Designing a minibinder against a GNAT superfamily N-acetyltransferase

The binder covered a mixed surface of strands, loops and helices on a GNAT superfamily N-acetyltransferase from the Rhizobium/Agrobacterium group. Two helices of the 85-residue minibinder lay over nonpolar side chains interspersed with charged ones, while its C-terminal tail ran against the target's strands. All structures and binding outcomes here were computed, and none was measured.

Target sequence: MTSDNEQFELQFLDGSQERCINREARDFCLEMIRQTYAIDYHAQWHADLDALLQTGDGNWYAEASRGAFCVVYNASGNMIATGGLHGFSRKPGTVARLGPRYDQHAAVCQLVRVYLAPCMRGKGLGTRIVTRLEETALKLGYQISYLHADALAASTLRFWEHCGYREFGRFSYDANGRVDMSVDFDKPLC

Starting binder: DLSFIKYWDDVYALALIENLKQDFDNPVLKELYEKLSKGGSLSKEDKERLYEAVKEIYKSPEGKEIVEKVLKFIFRRMKNGFGAF

Predicted complex (target, then binder):
């Protein structure tokens, strides 16, 4: 539930939208990543954010690509949150690691880039974004929603559990001279 | 002051160990890493041993610098993390 005193506009990006909105969404995500993880842009790790700037099949978040991406603006017109989804099979490393878990990879989406500006956390906005992404995933024919989140972010892990996601694994990975850790979550979509 | 390490949850202890073992060949870090990587939990005594090992590393200028960088990274994630990758 949003604050009684604030109005938020959630909108999904579509193929007819101005490319400046997609660039703003990409830049917002990169800034959240920089602020939270101290990670600057890296073409390999952030290829999906570059895909937002592409047309046609190059845009992982286009409906024709079985993706979706939404942004949230406050009443002043400032972007304050994002959320995206794409097919599970978009990331070969994830498929290599988790492929055996799922019988039908085409039935699995991955939630990505769910970011809230720090001042917007704890107000129910995250839940609204996830609900809209899950509804969209169902419309696109997905049956399972997968994601991973930072193992060190306890409030984030509780948030995903609150959304009905269940932890099934953990993994560590090299983040350019540092070892980061993630928790695997998924949820059947009903 | 590093005494908070004695009371950290296992996930933070693991993050600290994984990042310190890259630069320091410390047998306590190695032992506790193996325990955690096999799904084990750290006892109170294990966390006291971790604390003492990190204190020993912290005594040198190089060790101090690395420990502080790793701790700053962990705390940033504890305080500011939200979302999904």
């Amino acid at each position: 539930m949003t604050s009684d005193n604030e109005q938020f506009e959630l909108q999904f990006l579509d193929g007819s939208q101005e490319r400046c909105i997609n660039r703003e969404a990409r830049d917002f995500c990169l800034e959240m990543i920089r602020q939270t993880y101290a990670i600057d842009y890296h073409a390999q790790w952030h290829a999906d954010l570059d895909a937002l700037l592409q047309t046609g099949d190059g845009n992982w978040y286009a409906e024709a690509s079985r993706g979706a991406f939404c942004v949230v603006y406050n009443a002043s017109g400032n972007m304050i949150a994002t959320g995206g989804l794409h097919g599970f099979s978009r990331k070969p490393g994830t498929v290599a690691r988790l492929g055996p878990r799922y019988d039908q990879h085409a039935a699995v989406c991955q939630l990505v880039r769910v970011y809230l500006a720090p001042c917007m956390r704890g107000k129910g906005l995250g839940t609204r974004i996830v609900t809209r992404l899950e509804e969209t995933a169902l419309k696109l024919g997905y049956q399972i929603s997968y994601l991973h989140a930072d193992a060190l972010a306890a409030s984030t892990l509780r948030f995903w559990e609150h959304c009905g996601y269940r932890e099934f694994g953990r993994f560590s990975y090299d983040a350019n001279g540092r070892v980061d850790m993630s928790v695997d979550f998924d949820k059947p979509l009903c | 002051d590093l005494s908070f390490i004695k009371y950290w949850d296992d996930v933070y202890a693991l993050a600290l160990i994984e990042n310190l073992k890259q630069d320091f060949d410390n047998p306590v870090l190695k032992e506790l890493y193996e325990k955690l990587s096999k799904g084990g939990s750290l006892s109170k005594e294990d966390k006291e041993r971790l604390y003492e090992a990190v204190k020993e590393i912290y005594k040198s200028p190089e060790g101090k610098e690395i420990v502080e960088k790793v701790l700053k990274f962990i705390f940033r994630r504890m305080k500011n993390g939200f979302g999904a990758f």

At the start, the binder's second helix rested on target Ala151, Leu152, Val179 and Met181. Its fifth helix also touched Leu152 and offered Arg77 to target Asp150 and Asp180. The tail, residues 81 to 85, formed hydrogen bonds through its backbone. Each variant was made from the best design so far, the template, and compared with it.

Under N19V+A84F, the predicted interface became much weaker. In the template, binder Asn19 hydrogen-bonded to the backbone of target Val179, and binder Ala84 sat against target Leu147 and Trp160. The variant could not be placed reliably. Losing the amide or crowding the tail with a ring could each have been responsible.

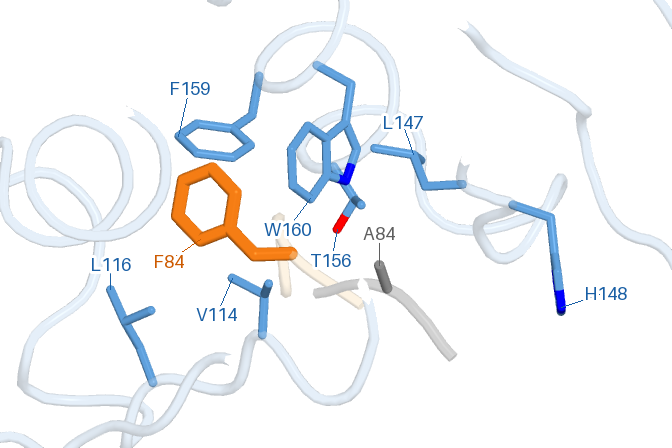
A84F laid onto the earlier pose near target Val114, Leu147 and Trp160, with the old side chain gray, the new one orange and target residues blue. Each close-up shows one of several predicted models, with close polar atoms joined by dashes; the text follows the consensus of the predictions, so the two can differ.

Against the template, the A84V variant roughly tied on predicted affinity and was not kept. Binder Ala84 had paired its backbone with target Arg113 and Val114, whereas the valine lay against target Thr36, Tyr37 and Tyr115. Binder Asn80, Gly83 and Phe85 lost backbone hydrogen bonds. The tail apparently accommodated the branched side chain by finding another, comparable arrangement.

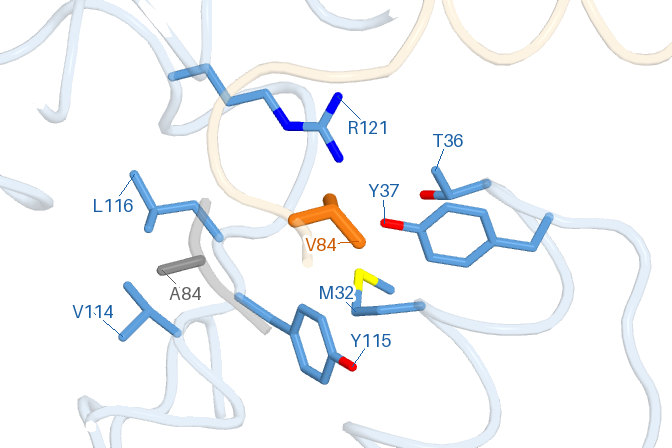
A84V, with the old binder laid onto the new pose, near target Thr36, Tyr37 and Tyr115.

When E18V was made, modelled binding was comparable, and the template stayed. This second-helix position gave up its hydrogen bond to target Ser172 but still touched target Val179. That bond was probably worth little, as is common for polar contacts that compete with water.

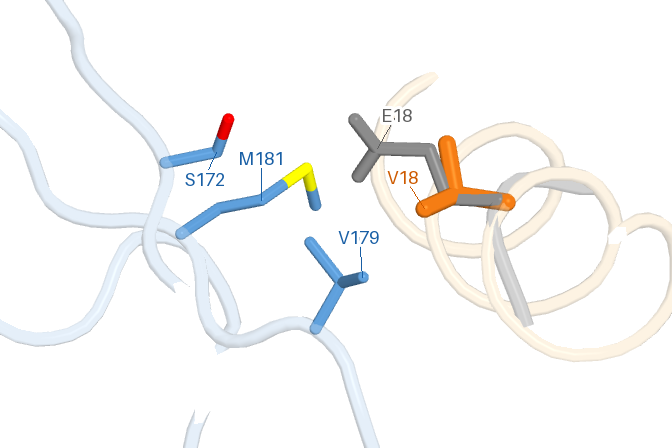
E18V beside target Ser172, Val179 and Met181.

With E18L, the binder was predicted to bind far more avidly, and this became the template. Leucine also gave up the bond to target Ser172, but it reached both Val179 and Met181. Its extra length over valine plausibly let it cover more of this nonpolar patch. Elsewhere, binder Arg77 no longer sat near the like charge of target Arg178, binder Arg76 met target Tyr37, and binder Gly83 lost its bond to target Trp160.

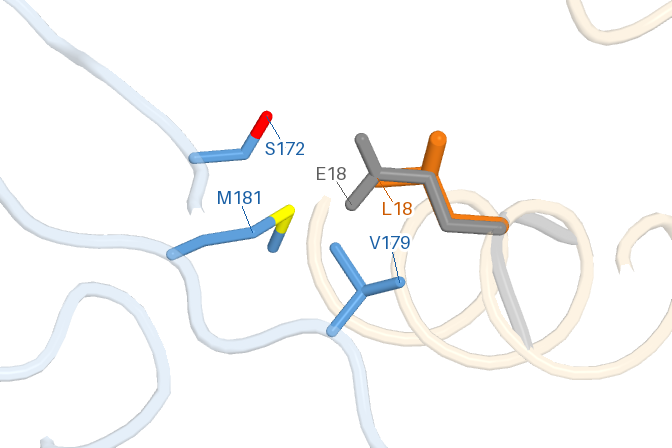
E18L beside target Ser172, Val179 and Met181.

Under M78F, the computed interface became much weaker. Both methionine and phenylalanine at this fifth-helix position only grazed target Leu152, so the contacts did not explain the loss.

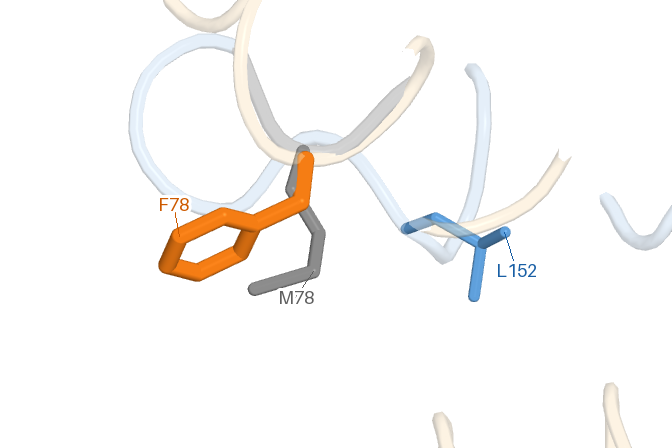
M78F near target Leu152.

Against the template, N19Y+F73Q+R77K+G81V lost heavily on predicted affinity, and no dependable binding mode emerged. In the template, binder Arg77 formed salt bridges with target Asp150 and Asp180, while binder Asn19, Phe73 and Gly81 engaged target Val179, Arg178 and Thr156, respectively. Lysine keeps arginine's charge but lacks its broad hydrogen-bonding group, which may have mattered, although no one mutation could be blamed.

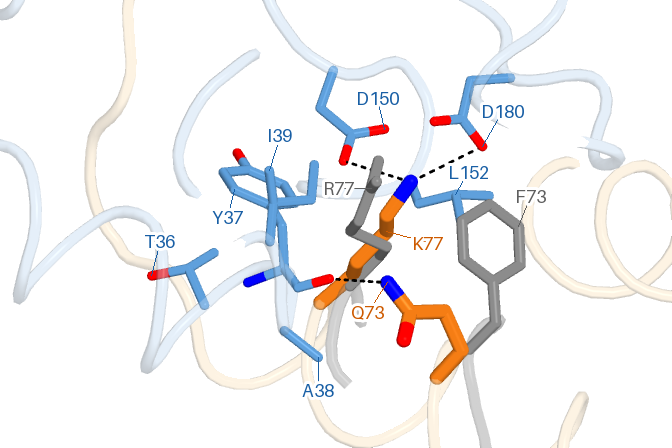
R77K and F73Q near target Tyr37, Asp150, Leu152 and Asp180.

When V11R+A15P was made, binding was expected to be far poorer. Binder Val11 and Ala15 had rested on target Ala151 and Leu152, respectively, and the variant's position was uncertain. Proline tends to disrupt a helix, and arginine brought a long, charged side chain to a small nonpolar contact, so either could have unseated the second helix.

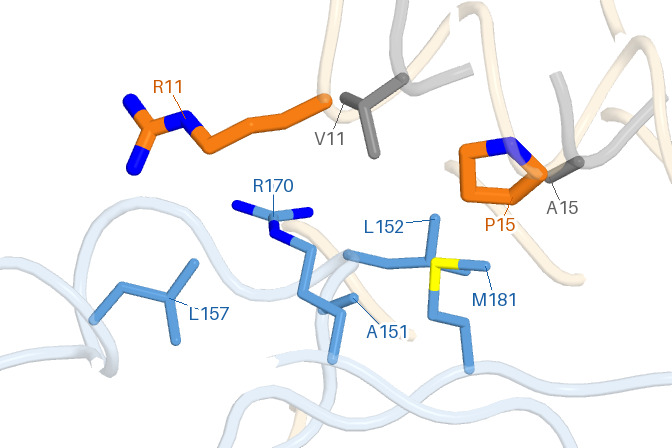
V11R and A15P near target Ala151, Leu152, Arg170 and Met181.

With V11A alone, the binder was predicted to bind much less avidly and again had no trustworthy placement. Only two methyl groups had been removed, which suggested that valine's bulk against target Ala151 helped seat the helix.

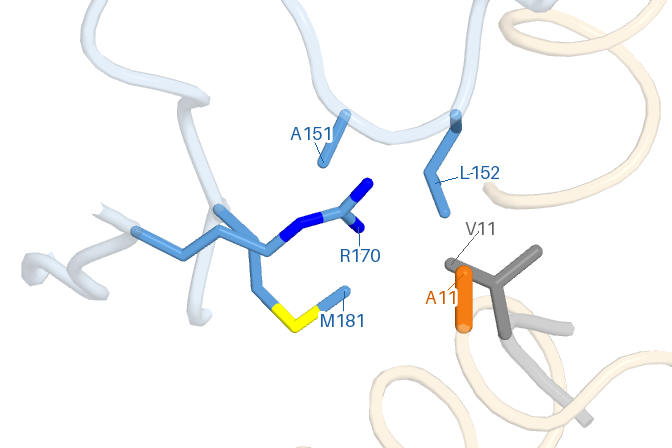
V11A near target Ala151 and Leu152.

Under L14I+L18I, the modelled interface became weaker. Binder Ile14 still touched target Met181, but Ile18 no longer reached it, and binder Asn19 and Gln22 lost their packing against target Val179. Branching next to the backbone may have suited position 18 less well, in line with the earlier valine, though the two mutations were not separated.

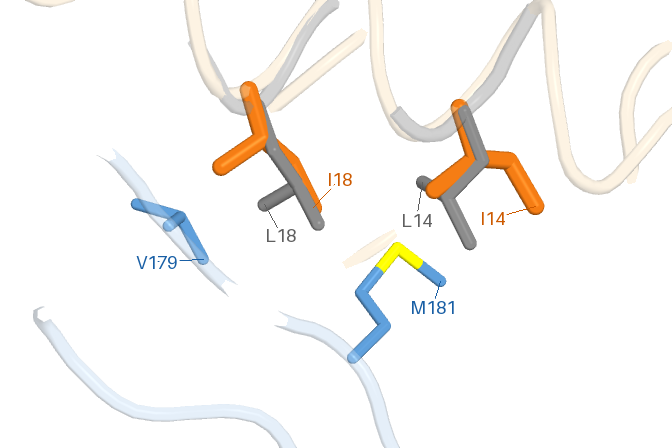
L14I and L18I beside target Val179 and Met181.

Against the template, K69E+F73W+F82W+F85R won on predicted affinity, and all four mutations were carried forward. On the fifth helix, Lys69 had only brushed target Arg178, whereas glutamate formed a salt bridge with it. Binder Trp73 kept phenylalanine's contact with that arginine and spread onto target Leu152, Val179 and Asp180.

In the tail, Trp82 retained target Arg121 and Phe159 and added Val114 and Leu116. Binder Arg85 traded a backbone bond with target His148 for one with Arg113, hydrogen-bonded to target Tyr173 and paired with target Asp180. The backbone bond from binder Gly81 to target Thr156 was lost, while binder Gly83 gained bonds to that threonine and target Trp160. Complementary charges and broader rings were both plausible contributors, but the credit belonged to the set.

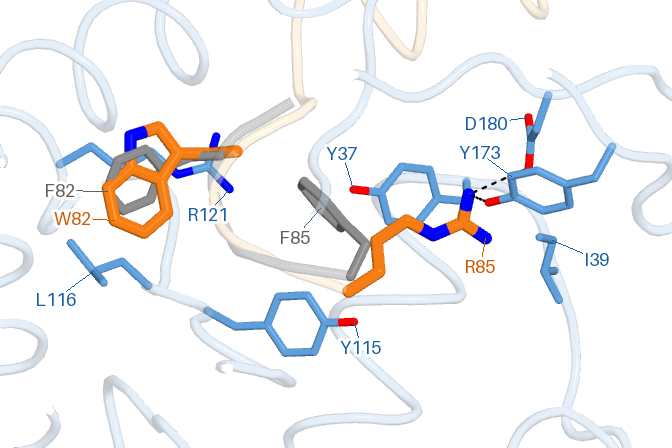
F85R and F82W among target Tyr37, Leu116, Arg121, Tyr173 and Asp180.

When Q22F+W73Y+R76F+R85Y was made, predicted binding was far poorer. Binder residue 22 went from a faint contact to no persistent one, and Phe76 lacked arginine's hydrogen bond to the backbone of target Gln35. Binder Tyr85 moved to target Val114, abandoning Tyr173 and the Asp180 salt bridge. Binder Tyr73 did gain hydrogen bonds to target Val179 and Asp180, but the removal of both arginines may have outweighed them.

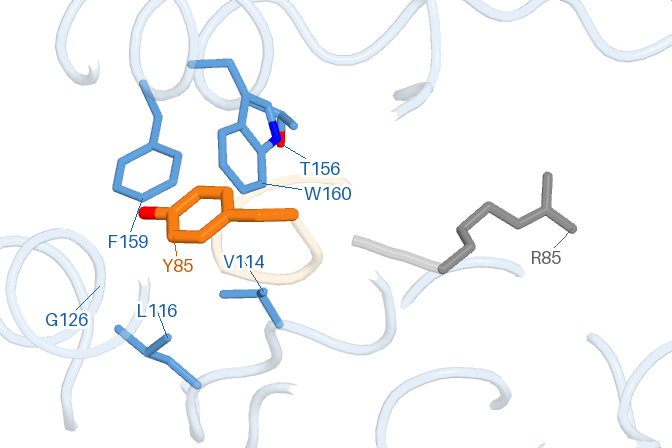
R85Y, with the old binder laid onto the new pose, near target Val114, Leu116 and Trp160.

With A15L, the binder was expected to bind much less avidly. Leucine kept alanine's contact with target Leu152 and added Asp180, but other contacts suffered: binder Leu18 left target Met181, binder Trp73 left target Leu152, and binder Arg77 stopped packing against target Asp150. The larger side chain seemed to act as a wedge between closely fitted surfaces.

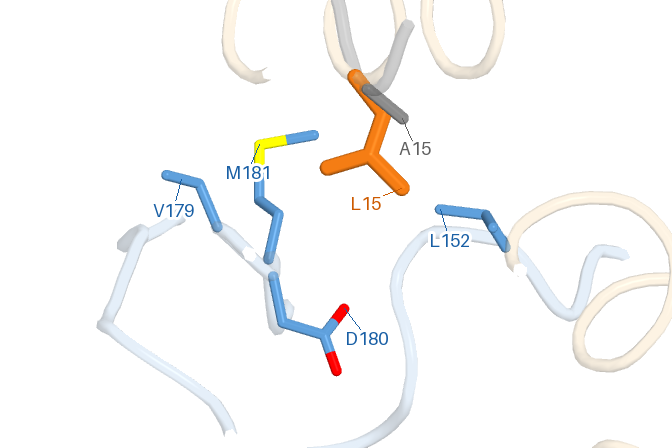
A15L among target Leu152, Val179, Asp180 and Met181.

Under W82L, the predicted interface became neither clearly stronger nor weaker, so tryptophan stayed. Its ring had lain against target Val114, Leu116, Arg121, Thr156 and Phe159, whereas leucine settled among target Met32, Ile33, Thr36, Tyr37 and Tyr115. Nearby backbone bonds changed too. As with A84V, the tail appeared to have an alternative fit of similar worth.

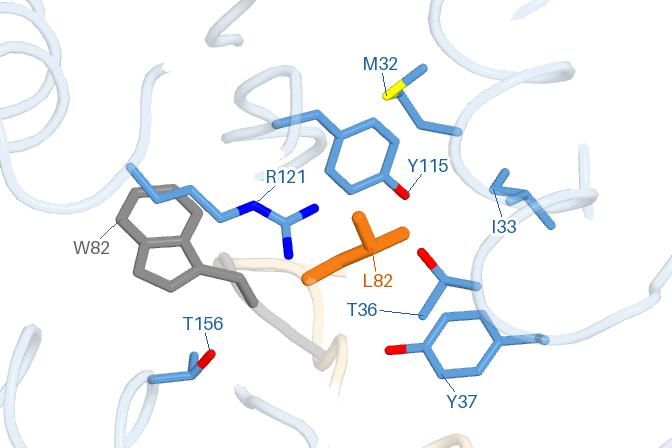
W82L among target Met32, Ile33, Tyr37, Tyr115 and Arg121.

Against the template, the A15K variant lost badly on computed affinity and could not be positioned with confidence. Alanine's snug contact with target Leu152 probably left little room for a long side chain, as leucine had suggested, and burying a charge would have added to the cost.

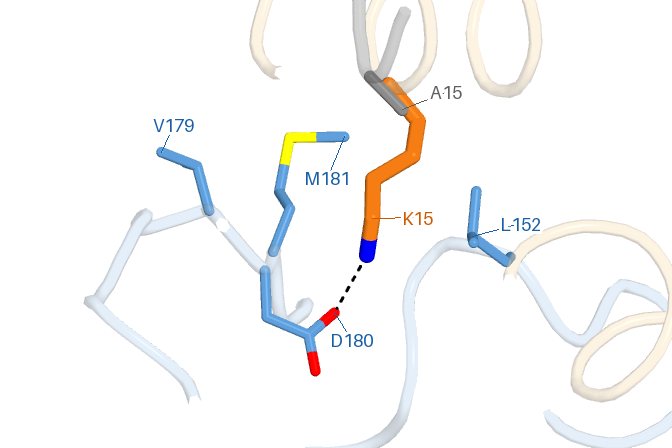
A15K near target Leu152 and Asp180.

When L18F was made, modelled binding was poorer. The ring kept leucine's contacts with target Val179 and Met181 and added Ser172, so the contacts alone did not account for the result. Reaching Met181 was evidently not enough, and side-chain shape may also have mattered.

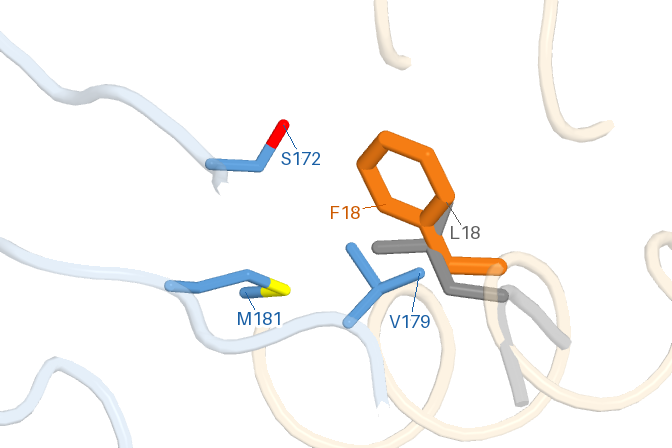
L18F beside target Ser172, Val179 and Met181.

With Q22R+G81S, the binder was predicted to bind more avidly, and both mutations were kept. Each original residue had only skimmed the target. Binder Arg22, on the second helix, now lay against target Val179. In the tail, Ser81 hydrogen-bonded to target Tyr37 and Asp150 and, through its backbone, to Thr156, although binder Trp82 stopped packing on that threonine. The added helix contact, the new polar anchoring, or both could have produced the gain.

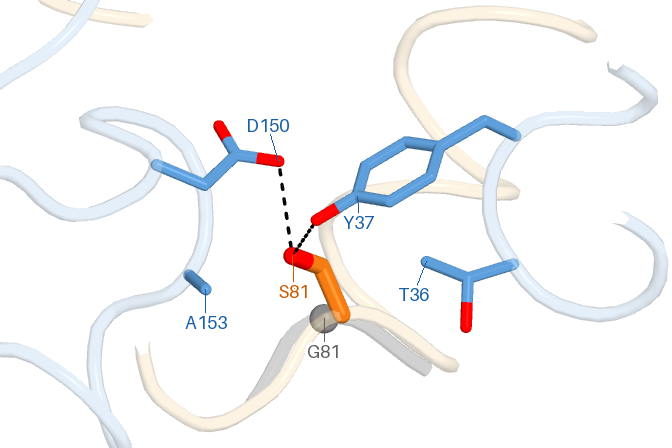
G81S among target Thr36, Tyr37, Asp150 and Ala153.

That variant was the best overall, carrying E18L+Q22R+K69E+F73W+G81S+F82W+F85R. Its predicted binding was far better than the starting design's, and its interface was modelled with confidence.

Final binder: DLSFIKYWDDVYALALILNLKRDFDNPVLKELYEKLSKGGSLSKEDKERLYEAVKEIYKSPEGKEIVEEVLKWIFRRMKNSWGAR

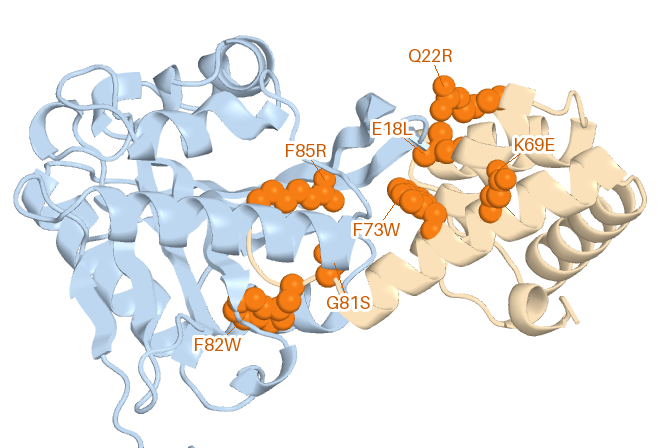
The whole final complex, with the target pale blue, the binder pale orange and side chains that differ from the start as orange spheres.

For this target, the predictions favored a closely fitted second helix: valine at binder position 11 against target Ala151, a small alanine at 15 against Leu152, and leucines at 14 and 18 over the target's Val179 and Met181 patch. Leucine at 18 was the only gain traced to a single mutation. Binder Asn19 supplied a hydrogen bond to the target backbone, though it was never changed alone.

On the fifth helix and tail, the favored design matched the target's charges, with glutamate at 69 facing target Arg178 and arginines at 77 and 85 facing Asp150 and Asp180. It also had a broad ring at 73, arginines at 22 and 76, and a small hydrogen-bonding serine at 81, all supported only by combined mutations. Position 82 accepted either tryptophan or leucine, and 84 either alanine or valine. The predictions argued against shrinking 11, enlarging 15, placing phenylalanine at 18 or 78, or exchanging the leucine pair for isoleucines.